An arginine on our target, a bacterial DNA-binding regulator of the MarR family, reaches out to an acidic loop of the binder. On either side of that loop, the helices of this 68-residue minibinder lie against a largely hydrophobic surface.

Here is the target: MSKNACMQTIVQIRKLSRFLDKYSKHLDKQYHVTLPQMLCLYEITSRSSMNLTELTKSVNLNNSALTGIVDRLESKGFVKRVKKDADRRTIYLEATEEGISYTAQLMRQMEDDCFFDKDKLSPADLQNILNTLDIIINSLDPDIKKIELE

And here is the starting design: SERKVYLAAKALFNLRRAARLLERVLFGGEEEEDEDEEEDENETDYELIRRARSYLREARRALREAMQ

Modelled complex:
Amino acid sequence: MSKNACMQTIVQIRKLSRFLDKYSKHLDKQYHVTLPQMLCLYEITSRSSMNLTELTKSVNLNNSALTGIVDRLESKGFVKRVKKDADRRTIYLEATEEGISYTAQLMRQMEDDCFFDKDKLSPADLQNILNTLDIIINSLDPDIKKIELE
Amino acid sequence: SERKVYLAAKALFNLRRAARLLERVLFGGEEEEDEDEEEDENETDYELIRRARSYLREARRALREAMQ
């Protein structure tokens, strides 16, 4: 496998991801949530109760970033922090009725966007994406640092 | 379905995070467009690659689940 081909693939993923970051800002303007906010909201609405540590594991972000996201979701009225009598040091996260309703509406609207257009992303395209990810992941194995980069 | 939309969004977000970390390794650049940025200032290139690999695995897992 060519190192240049691997590097070119990483650069293309970066370009796609930058484009998606701009899309996240567009969602914020139109629907008042970013992609990471939507991911957190979905996880919280999918469970009756969860704490910040559980959310960290579910969305793979550090506590500092998640605390800010939860603050913004709470200020929007979609999530609330709850302390339970039996566990005073753990803050639990619960979706409000508005948060549950808004999440369902948002997911339906995102499904209708061209960004998530199921008619333009065939099963074969998905398999090609998975194959590409396998190649990139294997090229980036930290235990392969003994392999010369030249 | 709502689940598939969620999984696609999760995959794309994790791809974005991986790309940002790899960009730091390759070019040393900083980007200020993401309000969710992590603040680990002492990470080595090795640690950045490990985290990027973790994000790529999460993206792969989400896409595989979406195909089910």

Every structure and binding effect you will meet is computed, not measured. Edits are always to the binder, and the residues they contact are the target's.

We begin with E33W and Y55G. Loop residue E33 has no lasting partner, while Y55, in helix 2, rests on target N60. Predicted affinity stays about the same, so we keep the starting design. W33 finds no partner either, and G55 only grazes N60, suggesting that the tyrosine ring adds little.

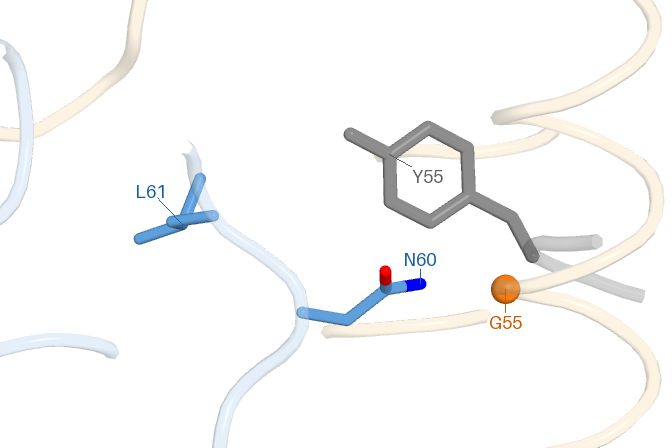
Y55G near target N60 and L61, with the old side chain gray, the new one orange and target residues blue. The close-ups each come from a single predicted structure, whose polar contacts are dashed; only those that persist from model to model count as bonds in the text.

Next come E2Q, where helix 1 meets target M107, and E33K in the loop. Predicted affinity hardly moves, and neither is kept. Q2 retains M107 and hydrogen-bonds to the backbone of A104, perhaps merely replacing a bond to water.

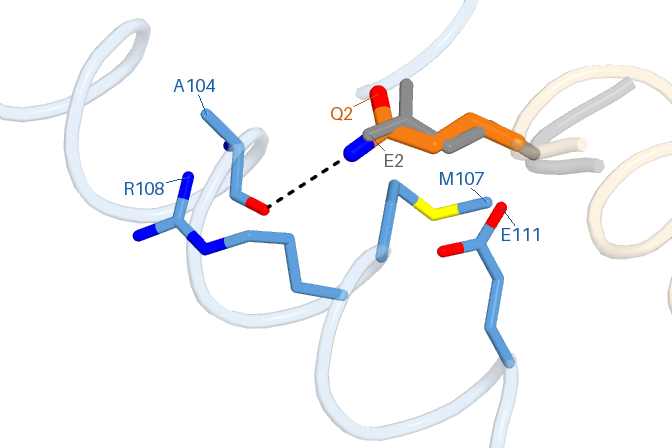
E2Q beside target A104 and M107.

Now take V5I and K10E in helix 1. V5 sits against target M107, M110 and E111, and K10 hydrogen-bonds to the backbone of S58. Predicted affinity decreases. I5 keeps the same neighbors, but E10 loses the bond, and binder S1 loses its own to E111. Glutamate cannot donate a hydrogen bond as lysine does, though isoleucine's bulk may also matter.

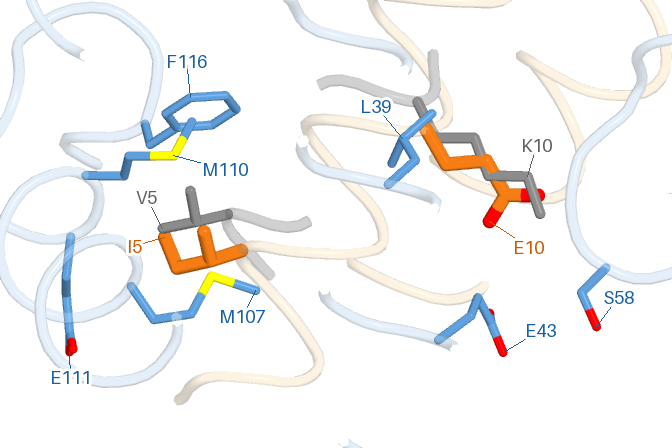
V5I and K10E with target S58, M107, M110 and E111.

This step combines A8R, A9L, R16K and R60Q. In helix 1, A8 touches target F116, A9 scarcely reaches L35, M38 and L39, and R16 brushes S17 and D21. In helix 2, R60 forms a salt bridge with D134 and touches I137.

Predicted affinity increases, making this the best design so far. L9 now nestles against target L35, M38 and M110, and K16 lies along L20, D21 and S24. R8 meets C114, while Q60 touches L133 and bonds to the backbone of L130. Leucine plausibly fills a hydrophobic hollow that alanine leaves empty, but we cannot credit any edit alone.

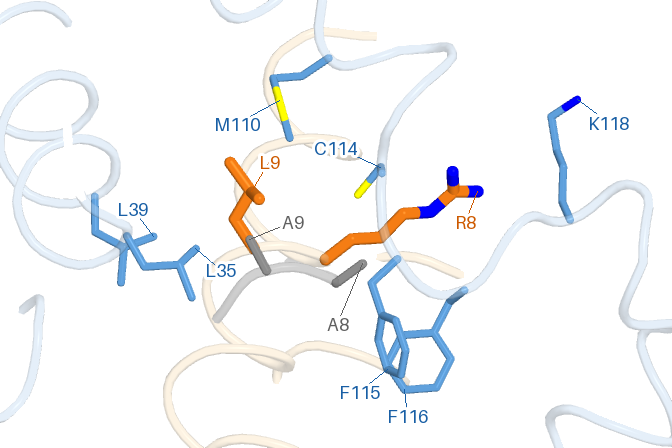
A9L and A8R among target L35, M110, C114 and F116.

On that design we try D45N and A66L, at helix 2 positions without steady contacts. Predicted affinity is essentially unchanged, and both are dropped. N45 remains free and L66 only skims target F116, so both probably sit too far out to matter here.

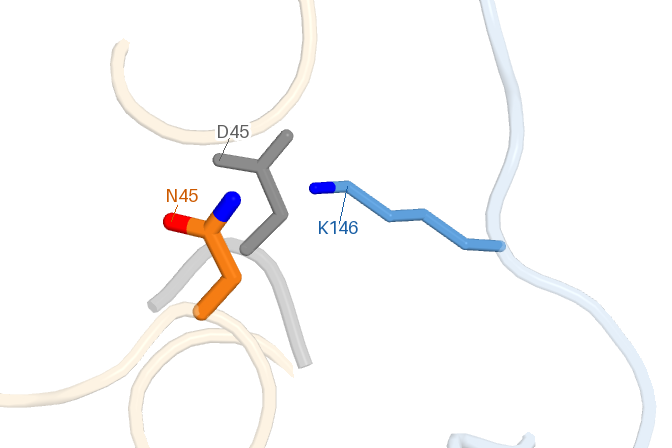
D45N near target K146.

Consider A11L, L15R, R20W and E37D. In helix 1, A11 grazes target F116, L15 presses against it, and R20 pairs with D21; loop residue E37 brushes N62 and A65. Predicted affinity decreases sharply. L11 gains a hold on F116, but R15 hardly reaches it, W20 loses the salt bridge, and D37 has no partner. A charge in hydrophobic surroundings is a likely cost, alongside the lost ion pair.

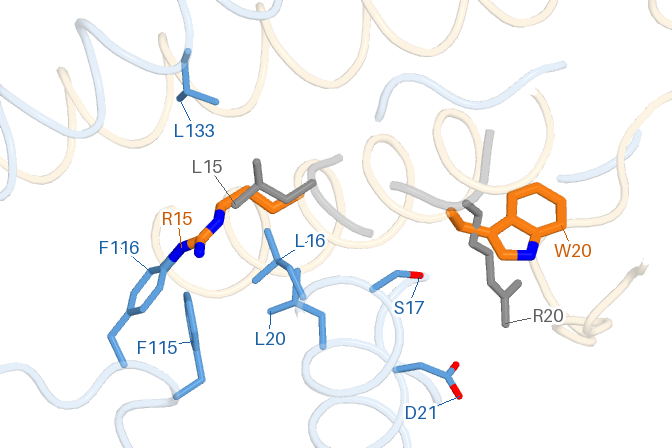
L15R and R20W with target L16, S17, D21 and F116.

L9Y and F13T change neighbors on helix 1: L9 contacts target L35, M38 and M110, and F13 covers L35, P36, L39 and L61. The result is a decrease in predicted affinity. Y9 adds hydrogen bonds to target Y23 and the backbones of M110 and C114, yet T13 retains only L39. Losing the phenyl ring, or burying a hydroxyl, may outweigh the new bonds.

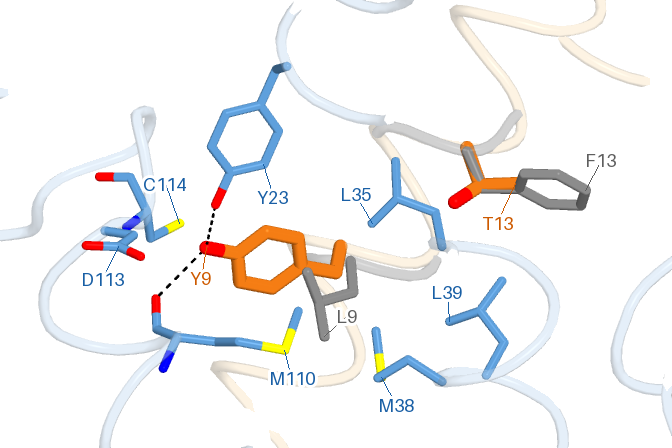
L9Y and F13T among target Y23, L35, L39 and M110.

We turn to R3K, Y6H, R8Q and I49F. R3 brushes target Y42; Y6 lies on L39, Y42 and E43, hydrogen-bonding to the last; R8 touches C114; and I49, in helix 2, touches L140. Here predicted affinity decreases. H6 keeps the bond but loses L39, Q8 shifts to F115 and F116, and the others keep their partners. The smaller ring at position 6 may contribute, as may binder K10 losing its bond to S58.

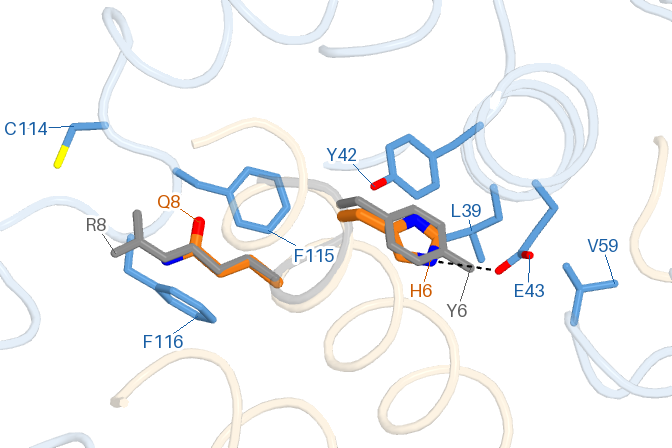
Y6H and R8Q with target L39, Y42, E43 and F116.

V5A and L26Y sit at opposite ends of helix 1, where V5 meets target M107, M110 and E111 and L26 meets I10. Predicted affinity holds level, and we keep neither. A5 gives up M107, while Y26 adds I144 and I147. The effects could be small, or could cancel.

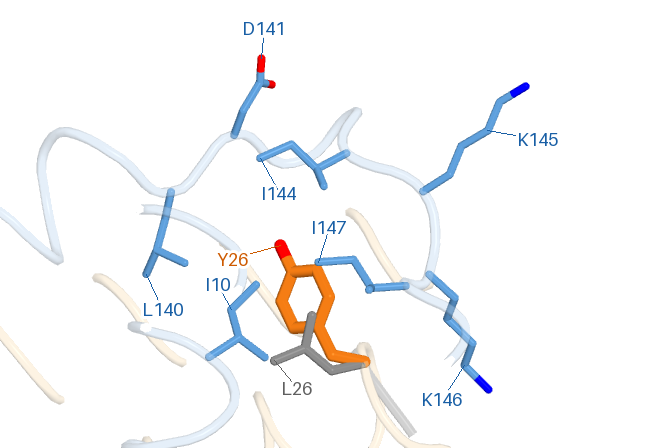
L26Y beside target I10, I144 and I147.

In helix 2 we try R50Q and S54P. R50 currently has no steady partner, and S54 grazes target N60. There is no real change in predicted affinity, so both are set aside. Q50 hydrogen-bonds to D141, and P54 still grazes N60. Proline usually strains a helix, and the contacts do not explain why it is tolerated.

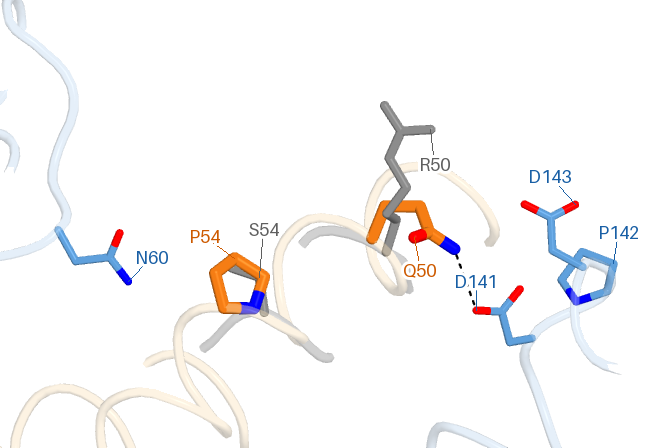
R50Q and S54P near target N60 and D141.

Back in helix 1 come A19L and E23V. A19 touches target S17, while E23 forms salt bridges with R14 and R18 and a hydrogen bond with S17.

Predicted affinity increases, and both edits join the best design so far. L19 spans target L16, S17 and L133, and V23 leans on I13 and R14. Added hydrophobic contact seems to outweigh the lost salt bridges, which often contribute little when exposed to water. Which edit matters more remains open.

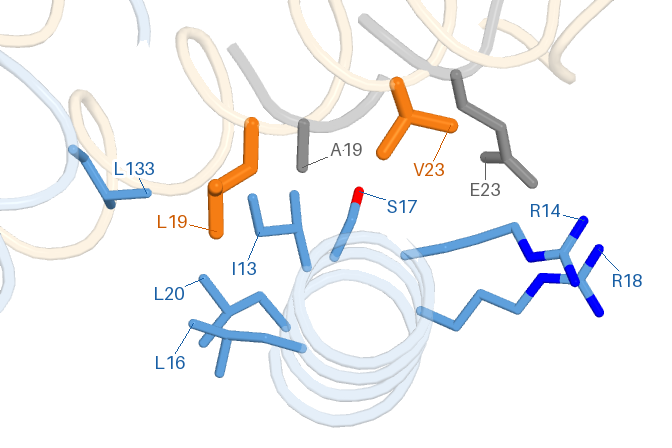
A19L and E23V among target I13, R14, L16, S17 and L133.

From there we make V5L, K16F, R17V and A59F. V5 contacts target M107, M110 and E111; K16 lies along L20 and S24 and pairs with D21; R17 touches L61 and bonds to the backbone of N60; A59 touches L130. Together they decrease predicted affinity. L5 loses E111, F16 loses S24 and the salt bridge, and V17 loses contact, while F59 stays on L130. These polar partners probably suit long, basic side chains better.

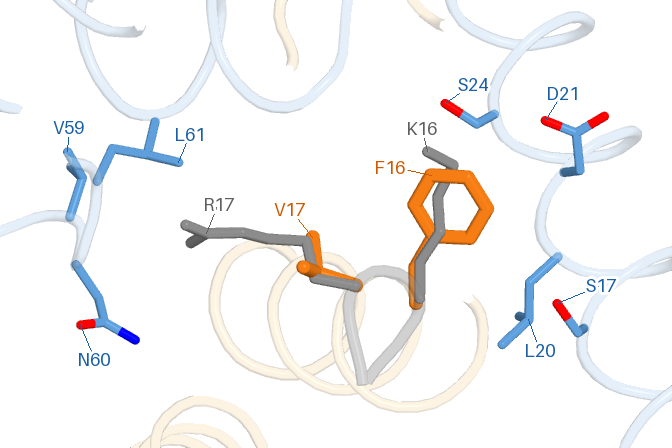
K16F and R17V with target L20, D21, N60 and L61.

Now for L26F and E35K. L26 touches target I10 and shares a backbone hydrogen bond with I147, and E35 pairs with R72, the target arginine we opened on. Predicted affinity is about the same, and neither carries forward. F26 reaches I10, I13 and L140, while K35 lets go of R72. That salt bridge looks dispensable, unless the ring compensates.

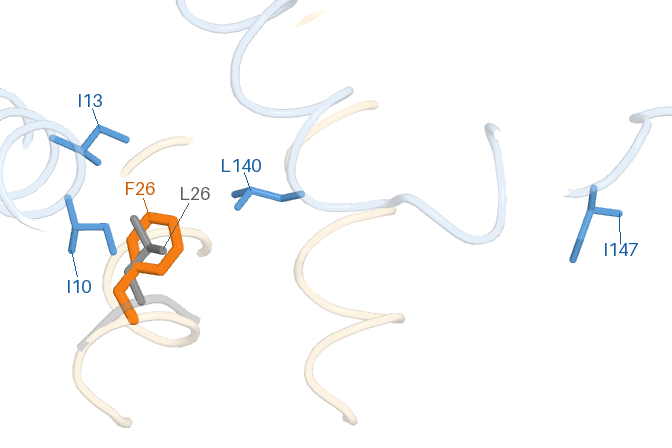
L26F among target I10, I13, L140 and I147.

Another step brings V5M, K16Y, F27T and R53Y. V5 and K16 have the partners just described; F27 covers target I10, R14, I147 and L149; and R53 touches I137 and bonds to N138. We see predicted affinity decrease. M5 keeps its neighbors, Y16 trades the D21 salt bridge for a hydrogen bond, T27 retains only R14, and Y53 swaps N138 for I144 and L149. The lost charge at 16 and lost ring at 27 are both plausible causes.

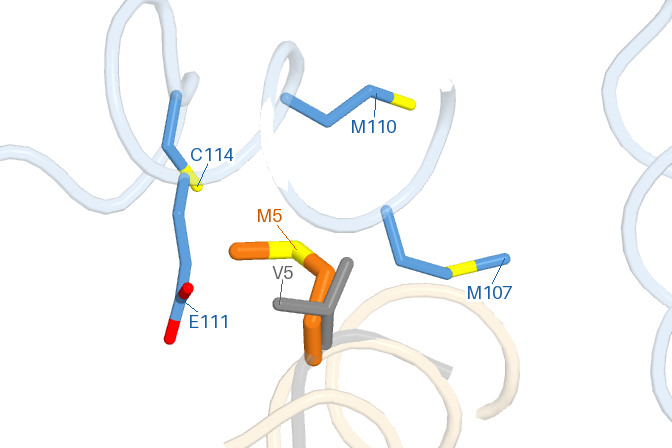
V5M beside target M107, M110 and E111.

L26F returns, at target I10 and I147, this time with S54R, whose serine now has no steady partner. Predicted affinity shows little change, and the best design so far stands. F26 contacts I10 and I147, and R54 hydrogen-bonds to N60. An aromatic ring at 26 apparently offers no advantage over leucine.

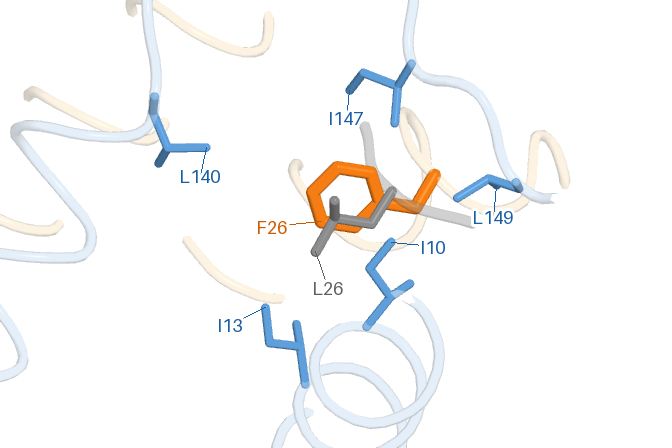
L26F with target I10, I147 and L149.

Take L9D, L15Q, D45L and R64E. L9 now contacts target L35, M107 and M110, and L15 contacts L20 and L130; D45 touches P142, and R64 brushes Q127. The decrease in predicted affinity is large. D9 bonds to target Y23 but leaves M107 and M110, Q15 keeps its neighbors, L45 loses contact, and E64 remains marginal. The likely penalty is stripping water from polar groups at 9 and 15 to place them among hydrophobic residues.

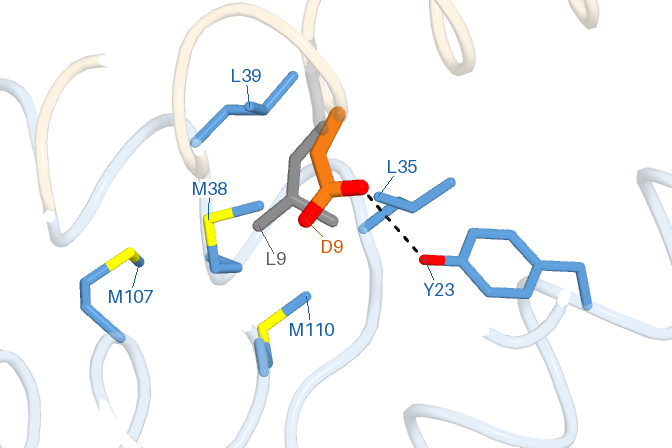
L9D among target Y23, L35, M38 and M110.

What about L9F, E38A, Y46Q and M67L? L9 occupies that same hollow, and loop residue E38 touches target L61 and N62. In helix 2, Y46 grazes P142 and M67 meets P123. Predicted affinity stays level, so none is retained. F9 fits against target L27, L35, M38 and M110, A38 bonds to N62 through its backbone, and Q46 and L67 rest on the respective prolines. The hollow seems to accept another large nonpolar side chain.

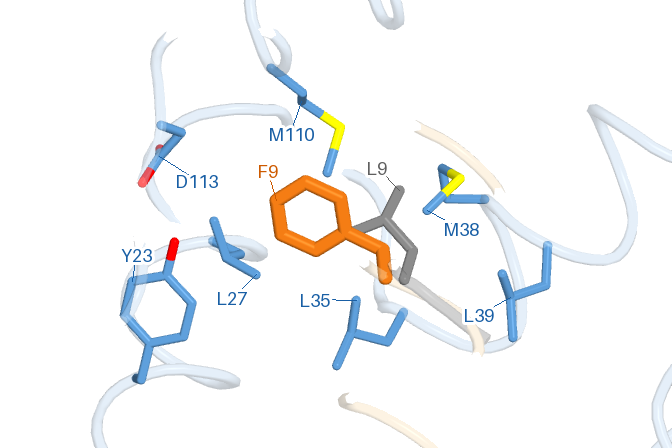
L9F among target L27, L35, M38 and M110.

Then come L12I and D45N. L12, in helix 1, contacts target Y23, L35, F115 and F116, and D45 touches P142. These leave predicted affinity much as it was, and are not kept. I12 retains only Y23, while N45 adds a bond to the backbone of P142. The contacts do not readily explain why so much lost packing costs so little.

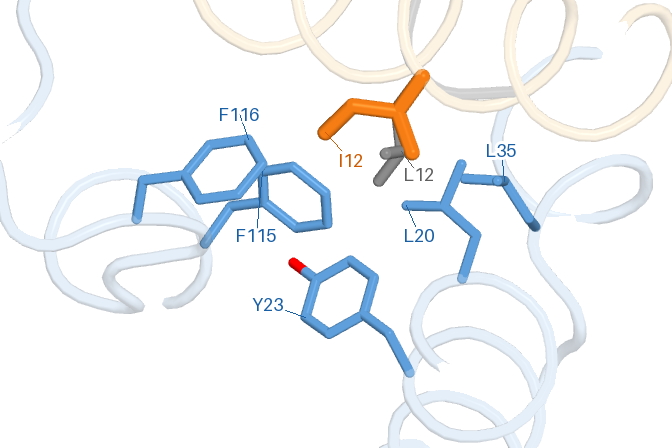
L12I with target Y23, L35, F115 and F116.

Y6R and L63K alter one position in each helix. Y6 lies on target L39 and Y42 and bonds to E43; L63 lies on L126, Q127 and L130. With this pair, predicted affinity decreases. R6 forms a salt bridge with E43 but loses L39, and K63 keeps its neighbors and bonds to Q127. The new polar contacts probably fail to repay the cost of putting charges beside leucines.

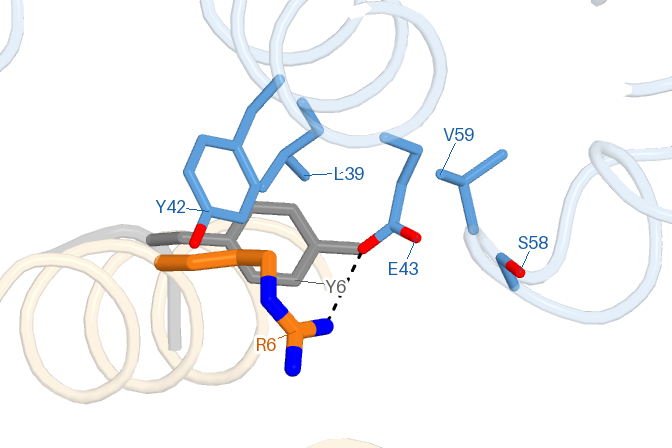
Y6R beside target L39, Y42 and E43.

The best design overall carries A8R, A9L, R16K, A19L, E23V and R60Q. Its predicted affinity is higher than the start's, and its interface is modelled with confidence.

Here is its sequence: SERKVYLRLKALFNLKRALRLLVRVLFGGEEEEDEDEEEDENETDYELIRRARSYLREAQRALREAMQ

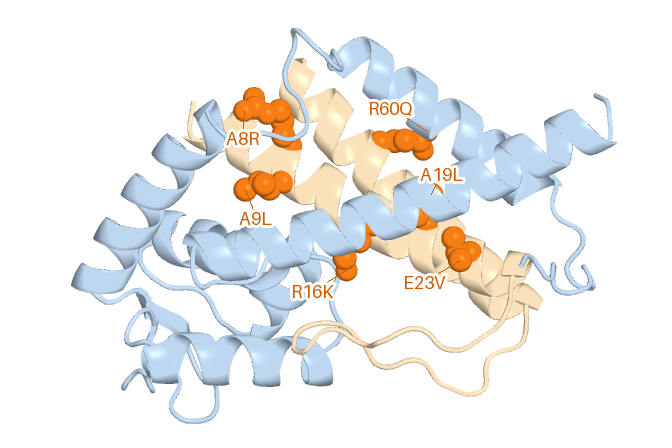
The whole final complex, with the target pale blue, the binder pale orange and side chains that differ from the start as orange spheres.

So what does this target want? Since edits always come in groups, our reading of each position is an inference. The predictions favor a continuous hydrophobic face on binder helix 1: tyrosine at 6 to reach both target L39 and E43, leucine or phenylalanine at 9, phenylalanine at 13 and 27, and aliphatic side chains at 12, 15, 19 and 23. Helix 2 supports it with L56 and L63, around target L130.

Along the edges, they favor binder K10, K16 and R17, serving target S58, D21 and N60 respectively. The loop edits tried, and larger rings at 26, bring no evident gain.

They disfavor charged or strongly polar residues at binder positions 9, 15 and 63, threonine in place of the rings at 13 and 27, and aromatics at 16. Every design with a side chain larger than valine at 5 also has lower predicted affinity. Above all, the predictions favor covering the target's hydrophobic surface, and an extra hydrogen bond is seldom worth giving that up.